# Mutating a minibinder against a Thermus thermophilus ATPase

The surface this binder covers is a short stretch of helix and its neighboring loops, lined mostly with alanine, proline, leucine and valine. It belongs to the heat resistant RNA dependent ATPase of Thermus thermophilus.

Target sequence: GAMAERSLLTGEEGWRTYKATGPALSLPALVALLKGQGLEVGKVAEAEGGFYVDLRPEARPEVAGLRLEPARRVEGLLEIPSRTRRPARA

The starting minibinder, 70 residues long: PKSRLERLAEEFYEYLETDPEKARELGRQMLAEAGGSLIEIFRVLEDLSDEEAFYYAAEMIQEIDAEQNQ

The two are predicted to dock like this:
Amino acid sequence: GAMAERSLLTGEEGWRTYKATGPALSLPALVALLKGQGLEVGKVAEAEGGFYVDLRPEARPEVAGLRLEPARRVEGLLEIPSRTRRPARA
Amino acid sequence: PKSRLERLAEEFYEYLETDPEKARELGRQMLAEAGGSLIEIFRVLEDLSDEEAFYYAAEMIQEIDAEQNQ
């Protein structure tokens, strides 16, 4: 059944955390783009390869040139699903 | 070398507070120059000013973009 969604960043109910990526994307640009679509923007955070951003569960974010994927939780840490895994560099 | 988009953005910021009608005209030119790419425009705008000015500018650009796509 439907569950109350919680932010992976804060634990607060009513948010779905997304991972946002795009060429030359910055956090201010991301926020501006999402607000420009009329979306309520919650907590944001920098992450490797992109940014995490909380949006309402009913949001249908679609921004040209921006990849938005629901974030995943792994052992209490946020992780973006990887298509290719590489060893950490020394 | 500076792109036309960068030169337009510099001029846009120059008029943003003092001549909003001129700023909006420059915003339309930036949209045309960038082929409608808000990300490309925002990258340039962010590099040229502080965050507060950027958000004000970005809001205006998106208003213009919405008007043009009615």
């Amino acid at each position: 059944g439907a569950m109350a969604e919680r932010s992976l960043l804060t634990g607060e109910e009513g948010w779905r955390t997304y991972k946002a990526t795009g060429p030359a994307l910055s956090l201010p640009a991301l926020v501006a783009l999402l607000k420009g679509q009329g979306l309520e923007v919650g907590k944001v955070a920098e992450a490797e390869g992109g940014f995490y951003v909380d949006l309402r569960p009913e949001a249908r974010p679609e921004v040209a040139g921006l990849r938005l994927e629901p974030a995943r939780r792994v052992e209490g840490l946020l992780e973006i699903p990887s298509r290719t895994r590489r060893p950490a560099r020394a | 070398p500076k792109s036309r988009l960068e030169r337009l953005a510099e001029e846009f910021y120059e008029y943003l507070e003092t001549d909003p009608e001129k700023a909006r005209e420059l915003g339309r030119q930036m949209l045309a120059e960038a082929g409608g790419s808000l990300i490309e425009i925002f990258r340039v705008l962010e590099d040229l000013s502080d965050e507060e000015a950027f958000y004000y500018a970005a809001e205006m650009i998106q208003e213009i973009d919405a008007e043009q796509n009615q």

The binder's third and fourth helices lie against the target around its Pro28, Ala29, Ala32 and Leu33. Each design mutates the best one so far, called the reference. All structures and binding outcomes here are computed, not measured.

## Arginine in place of Ala58

The binder's Ala58, on helix 4, just grazes target Ala32. By the model's reckoning, the arginine variant is a far weaker binder than the reference. No reliable pose emerges, perhaps because a long, charged side chain has no room here.

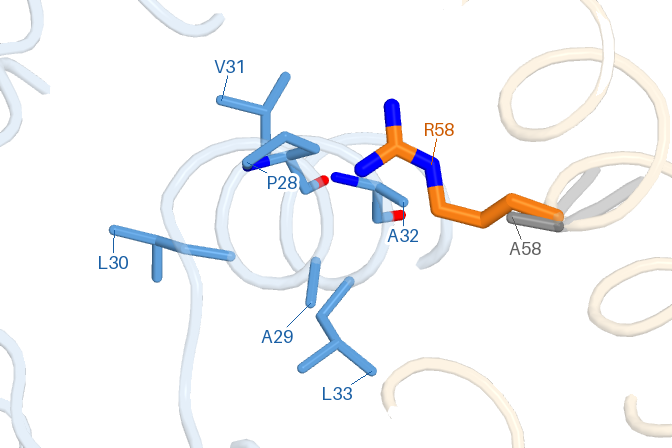
Arginine (orange) in place of Ala58 (gray), overlaid on the reference pose, with target residues Pro28 through Leu33 in blue. Each close-up shows one of several predicted models, with close polar atoms joined by dashes; the description keeps to bonds found in a majority of the models.

## Methionine in place of Gln62

The binder's Gln62, on helix 4, hydrogen-bonds to the backbone of target Ala32. If you put methionine here, predicted binding drops sharply, and the binder's placement becomes uncertain. Methionine cannot donate that bond, but its long, greasy side chain could equally be the problem.

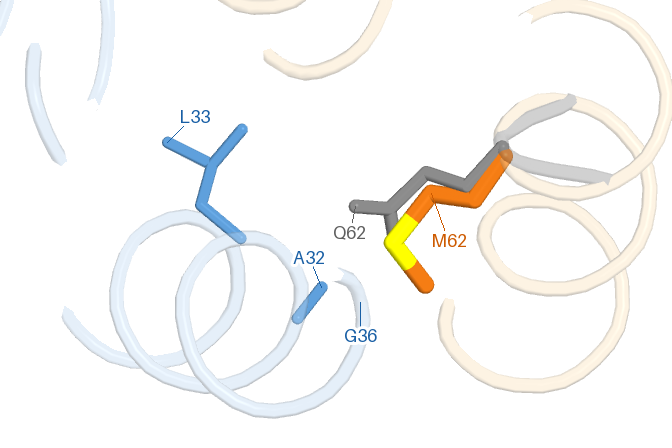
Methionine in place of Gln62, overlaid near target Ala32, Leu33 and Gly36.

## Glutamate in place of Leu38, lysine in place of Glu46

On binder helix 3, Leu38 rests against target Leu33, while Glu46 hydrogen-bonds to target Ser26 and touches Pro28. With both mutations, the modelled binder appears to bind much less tightly. It finds no convincing pose. Either charging a nonpolar contact or reversing the charge of a hydrogen-bond partner could be responsible.

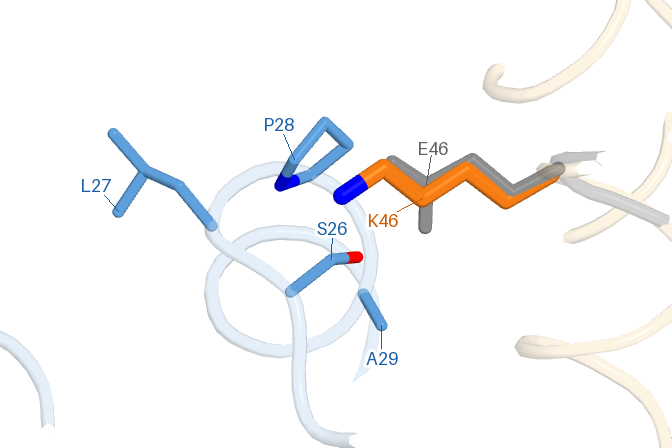
Lysine in place of Glu46, overlaid near target Ser26 and Pro28.

## Asparagine in place of Phe42 and Glu51, leucine in place of Phe54

The binder's Phe42 and Phe54 together cover target Pro28, Ala29, Ala32 and Leu33, and its Glu51 brushes that proline. The model's output for this trio is severely impaired binding. The complex is unresolved, plausibly because two broad rings no longer cover the target's small side chains.

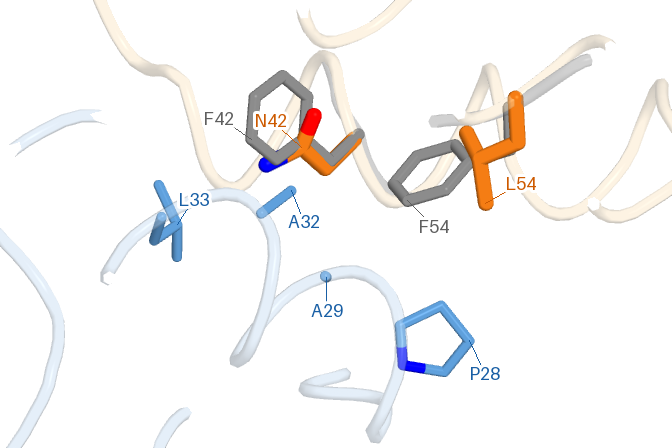
Asparagine in place of Phe42 and leucine in place of Phe54, overlaid near target Pro28, Ala29, Ala32 and Leu33.

## Methionine in place of Phe42, leucine in place of Glu46, glycine in place of Glu51

These mutations replace the ring on target Leu33, the hydrogen-bond partner of target Ser26 and a light contact with target Pro28. In simulations of the complex, the variant binds far less favorably than the reference. With no dependable pose, lost contacts cannot be told apart from glycine's tendency to loosen helices.

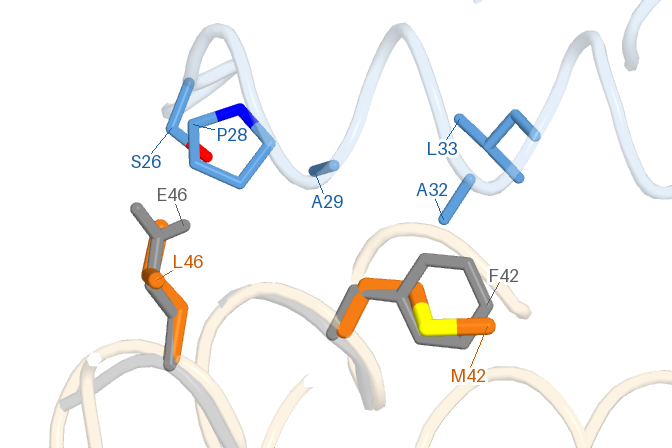
Leucine in place of Glu46 and methionine in place of Phe42, overlaid near target Ser26, Pro28 and Leu33.

## Alanine in place of Glu40

Glu40, on binder helix 3, has no lasting contact with the target. Following this mutation, the binder is expected to bind more tightly, and the design becomes the reference. Alanine makes no steady contact either, though binder Arg43 now leans on target Ser26. Alanine may steady the helix or free that arginine from a neighboring charge.

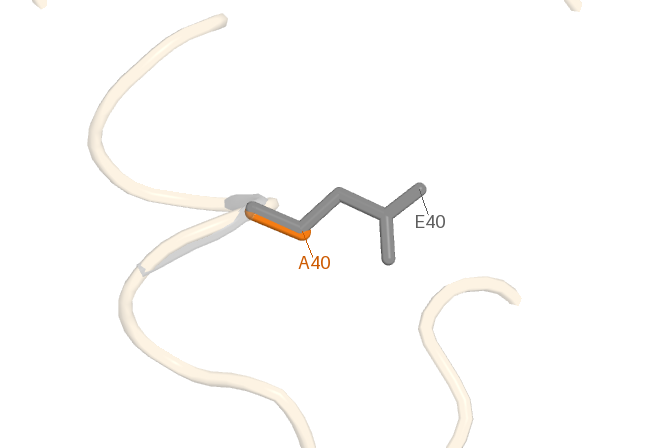
Alanine in place of Glu40, with the earlier binder overlaid on the new pose and no target residue close enough to draw.

## Valine in place of Leu38, glutamine in place of Tyr55

The binder's Leu38 meets target Leu33, and its Tyr55 lies across target Pro28, Val31 and Ala32. The model reckons this variant a much weaker binder than the reference and cannot place it reliably. Both mutations remove nonpolar surface, so either could contribute.

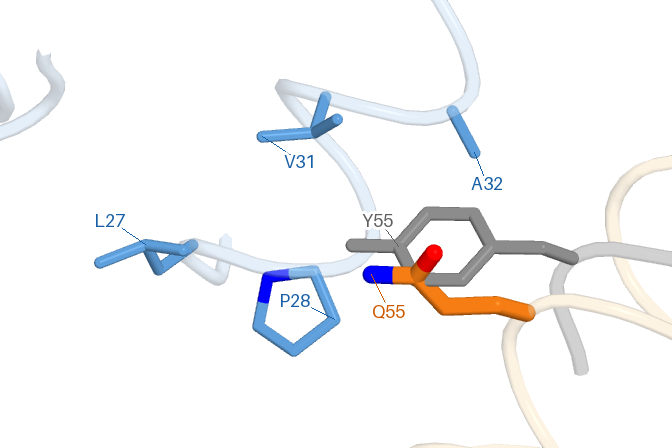
Glutamine in place of Tyr55, beside target Pro28, Val31 and Ala32.

## Leucine in place of Glu51, arginine in place of Met60

On binder helix 4, Glu51 only skims target Pro28, and Met60 has no steady contact. Make both mutations and predicted binding goes up, so both are carried forward. Leu51 now sits against the proline, whose nonpolar ring should suit it, while Arg60 stays off the target. Leucine looks the likelier contributor, but neither is tested alone.

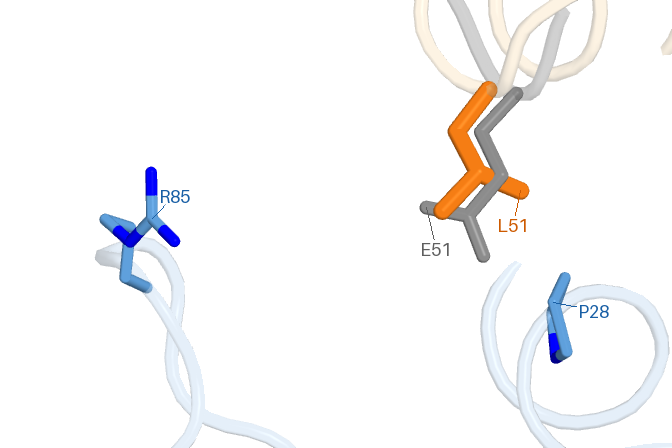
Leucine in place of Glu51, with target Pro28 and Arg85.

## Asparagine in place of Ser37, alanine in place of Leu48

Neither Ser37, in a binder loop, nor Leu48, on helix 3, consistently touches the target. With these mutations, the binder appears in the model to bind less tightly. The new residues gain no steady contacts, so the interface offers no explanation.

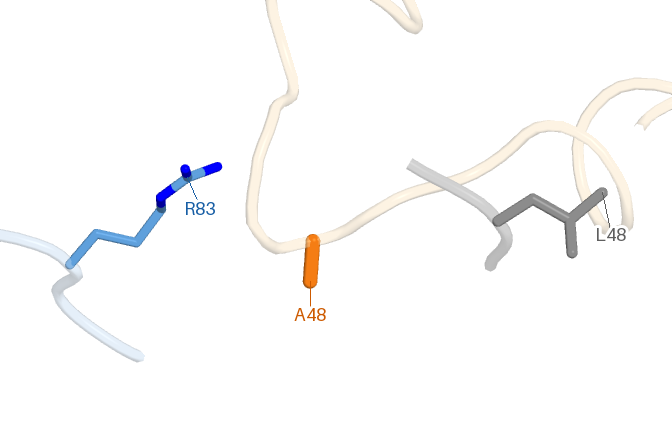
Alanine in place of Leu48, with the earlier binder overlaid on the new pose near target Arg83.

## Serine in place of Pro1 and Gln62, asparagine in place of Ser37

The binder's loop residues Pro1 and Ser37 have no regular target partner, while Gln62 bonds to the backbone of target Ala32. The model reports improved binding, and all three mutations join the reference. Ser62 only brushes target Ala32 and Gly36, and the loop residues remain unengaged. The glutamine's hydrogen bond thus seems dispensable, though the contacts do not explain the gain.

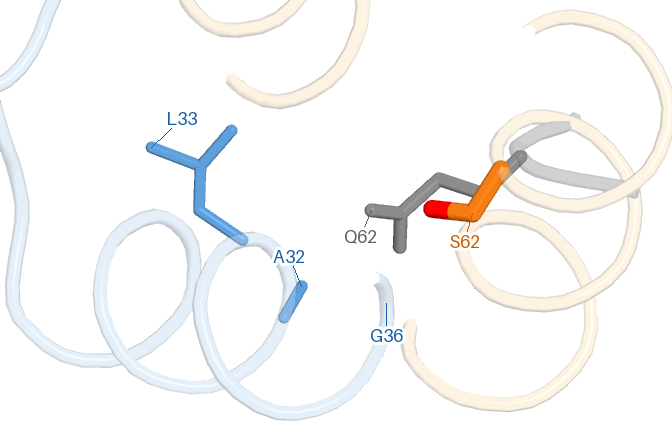
Serine in place of Gln62, beside target Ala32, Leu33 and Gly36.

## Proline in place of Ala58

The binder's Ala58 lightly touches target Ala32. In simulations, the proline variant binds far less favorably than the reference, with no trustworthy pose. Proline lacks the backbone hydrogen a helix needs and probably distorts helix 4.

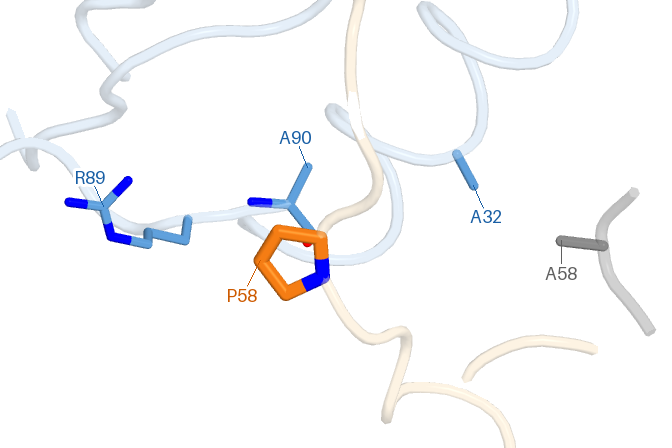
Proline in place of Ala58, overlaid near target Ala32, Arg89 and Ala90.

## Arginine in place of Ile39, alanine in place of Arg43

In the reference, Ile39 nestles against target Leu25 and Leu33, while Arg43 hydrogen-bonds to the backbone of target Ala24 and touches Ser26. Following these mutations, the binder is predicted to hold much less tightly.

Arg39 keeps target Leu33 and bonds to the backbone of target Pro23, but Ala43 makes no steady contact. Target Ala29 also passes from binder Phe42 to Phe54. The new hydrogen bond apparently cannot repay what is lost.

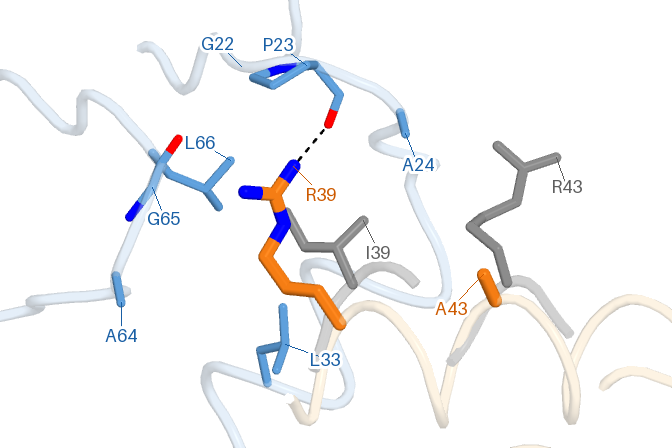
Arginine in place of Ile39 and alanine in place of Arg43, near target Pro23, Ala24 and Leu33.

## Valine in place of Ile39 and Ala58, methionine in place of Arg43

This design alters the isoleucine on the two target leucines, the arginine bonded to target Ala24 and the alanine beside target Ala32. By the model's estimate, it is a far weaker binder, and its pose is uncertain. Shorter reach at 39, a missing hydrogen-bond donor at 43 and crowding at 58 are all possible causes.

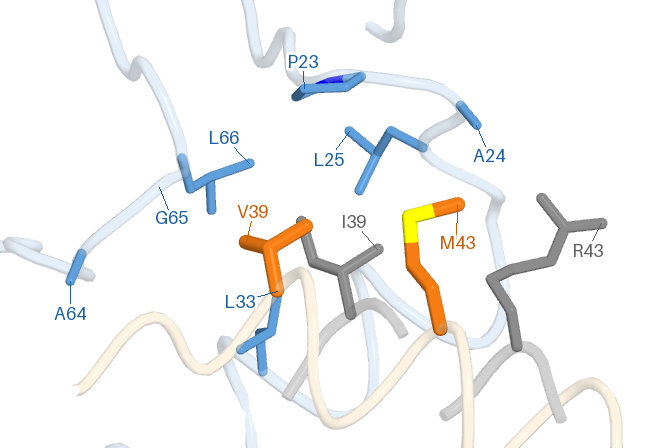
Valine in place of Ile39 and methionine in place of Arg43, near target Ala24, Leu25 and Leu33.

## Phenylalanine in place of Leu38, alanine in place of Tyr55, serine in place of Ala58

The binder's Leu38 contacts target Leu33, its Tyr55 spans target Pro28, Val31 and Ala32, and its Ala58 grazes the last of these. If you change all three, computed binding falls steeply. No clear pose remains. Losing the tyrosine ring is a plausible cause, though added bulk at 38 or polarity at 58 may also matter.

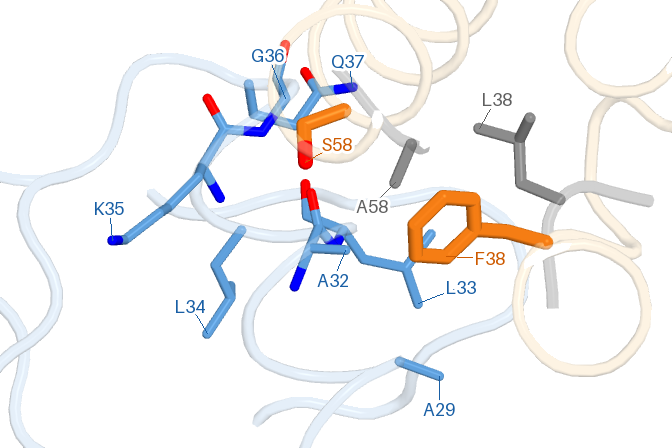
Phenylalanine in place of Leu38 and serine in place of Ala58, overlaid near target Ala32, Leu33 and Gly36.

## Methionine in place of Phe42

From binder helix 3, Phe42 covers target Ala29, Ala32 and Leu33. For methionine alone, the model returns greatly impaired binding. Met42 keeps only the leucine, and binder Ile39 loses its hold on that residue, although Ser62 settles against target Gly36. A flexible chain seems unable to cover the alanines as a flat ring does.

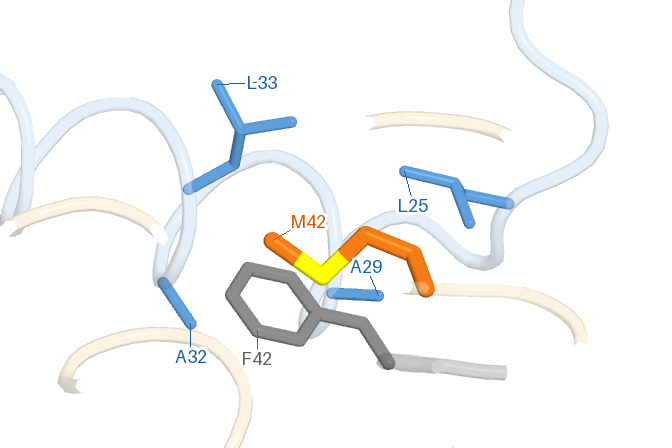
Methionine in place of Phe42, among target Leu25, Ala29, Ala32 and Leu33.

## Isoleucine in place of Phe42

Here a branched side chain replaces the same ring over target Ala29, Ala32 and Leu33. In the simulated complex, the variant binds much less favorably than the reference. Ile42 also reaches only the leucine, while binder Ile39 picks up target Gly65 and binder Ser62 meets target Gly36. Hydrophobicity alone appears insufficient without the ring's breadth.

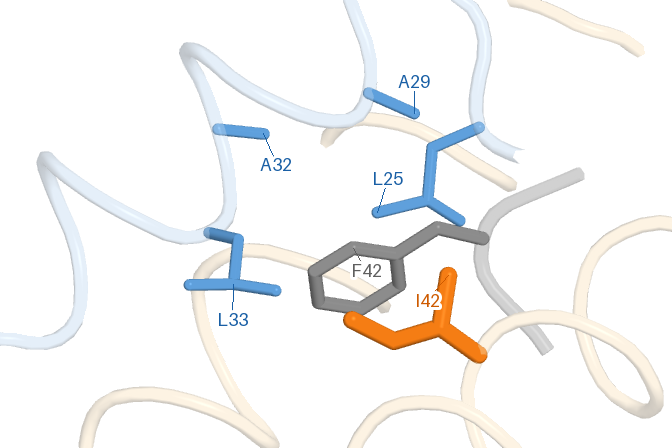
Isoleucine in place of Phe42, among target Leu25, Ala29, Ala32 and Leu33.

## Glutamine in place of Tyr55

The binder's Tyr55, lying over target Pro28, Val31 and Ala32, now changes by itself. Following this mutation, the binder is expected to bind far less tightly. The model cannot settle on a pose, which suggests that a polar amide is a poor substitute for a ring on this nonpolar patch.

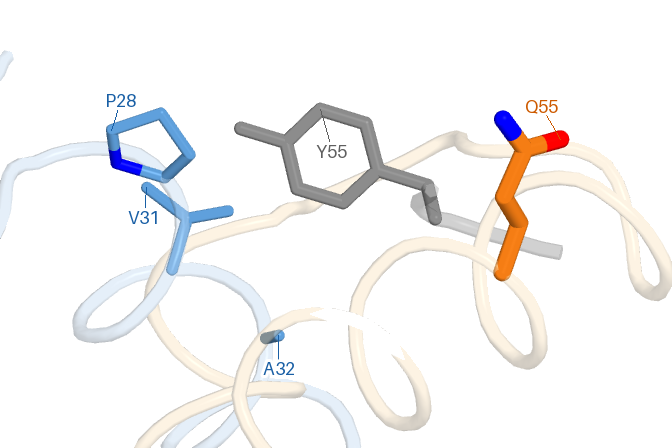
Glutamine in place of Tyr55, overlaid near target Pro28, Val31 and Ala32.

## What this target wants

The best design carries serine in place of Pro1 and Gln62, asparagine in place of Ser37, alanine in place of Glu40, leucine in place of Glu51 and arginine in place of Met60. Its predicted binding is far better than the starting design's, and its interface is modelled with confidence.

Final sequence: SKSRLERLAEEFYEYLETDPEKARELGRQMLAEAGGNLIAIFRVLEDLSDLEAFYYAAERISEIDAEQNQ

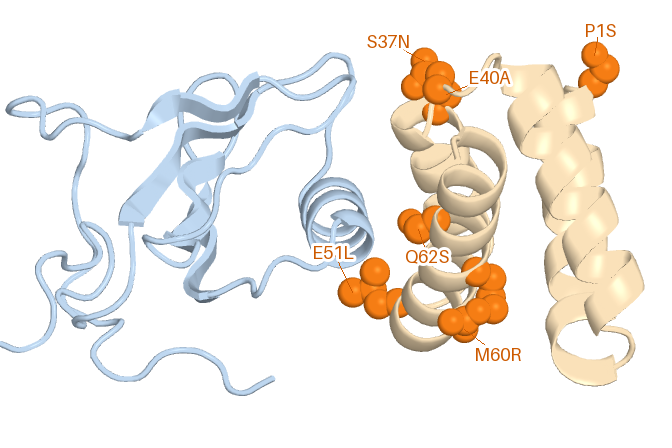
The final complex, with the target pale blue, the binder pale orange and side chains that differ from the start as orange spheres.

The predictions favor aromatic rings over the target helix's small nonpolar side chains. Single mutations support the binder's Phe42 and Tyr55, while Phe54 changes only in combination. Around them, the favored binder has aliphatic residues: Leu38 and Ile39 against the target's leucines, and Leu51 against target Pro28. Its Arg43 and Glu46 supply hydrogen bonds to the target loop, at the Ala24 backbone and Ser26 respectively. The evidence for these surrounding positions also comes from combined mutations.

On binder helix 4, the predictions favor keeping alanine at 58 and accept a small, polar serine at 62. They argue against arginine or proline at 58, methionine at 62, and giving up the rings at 42 and 55.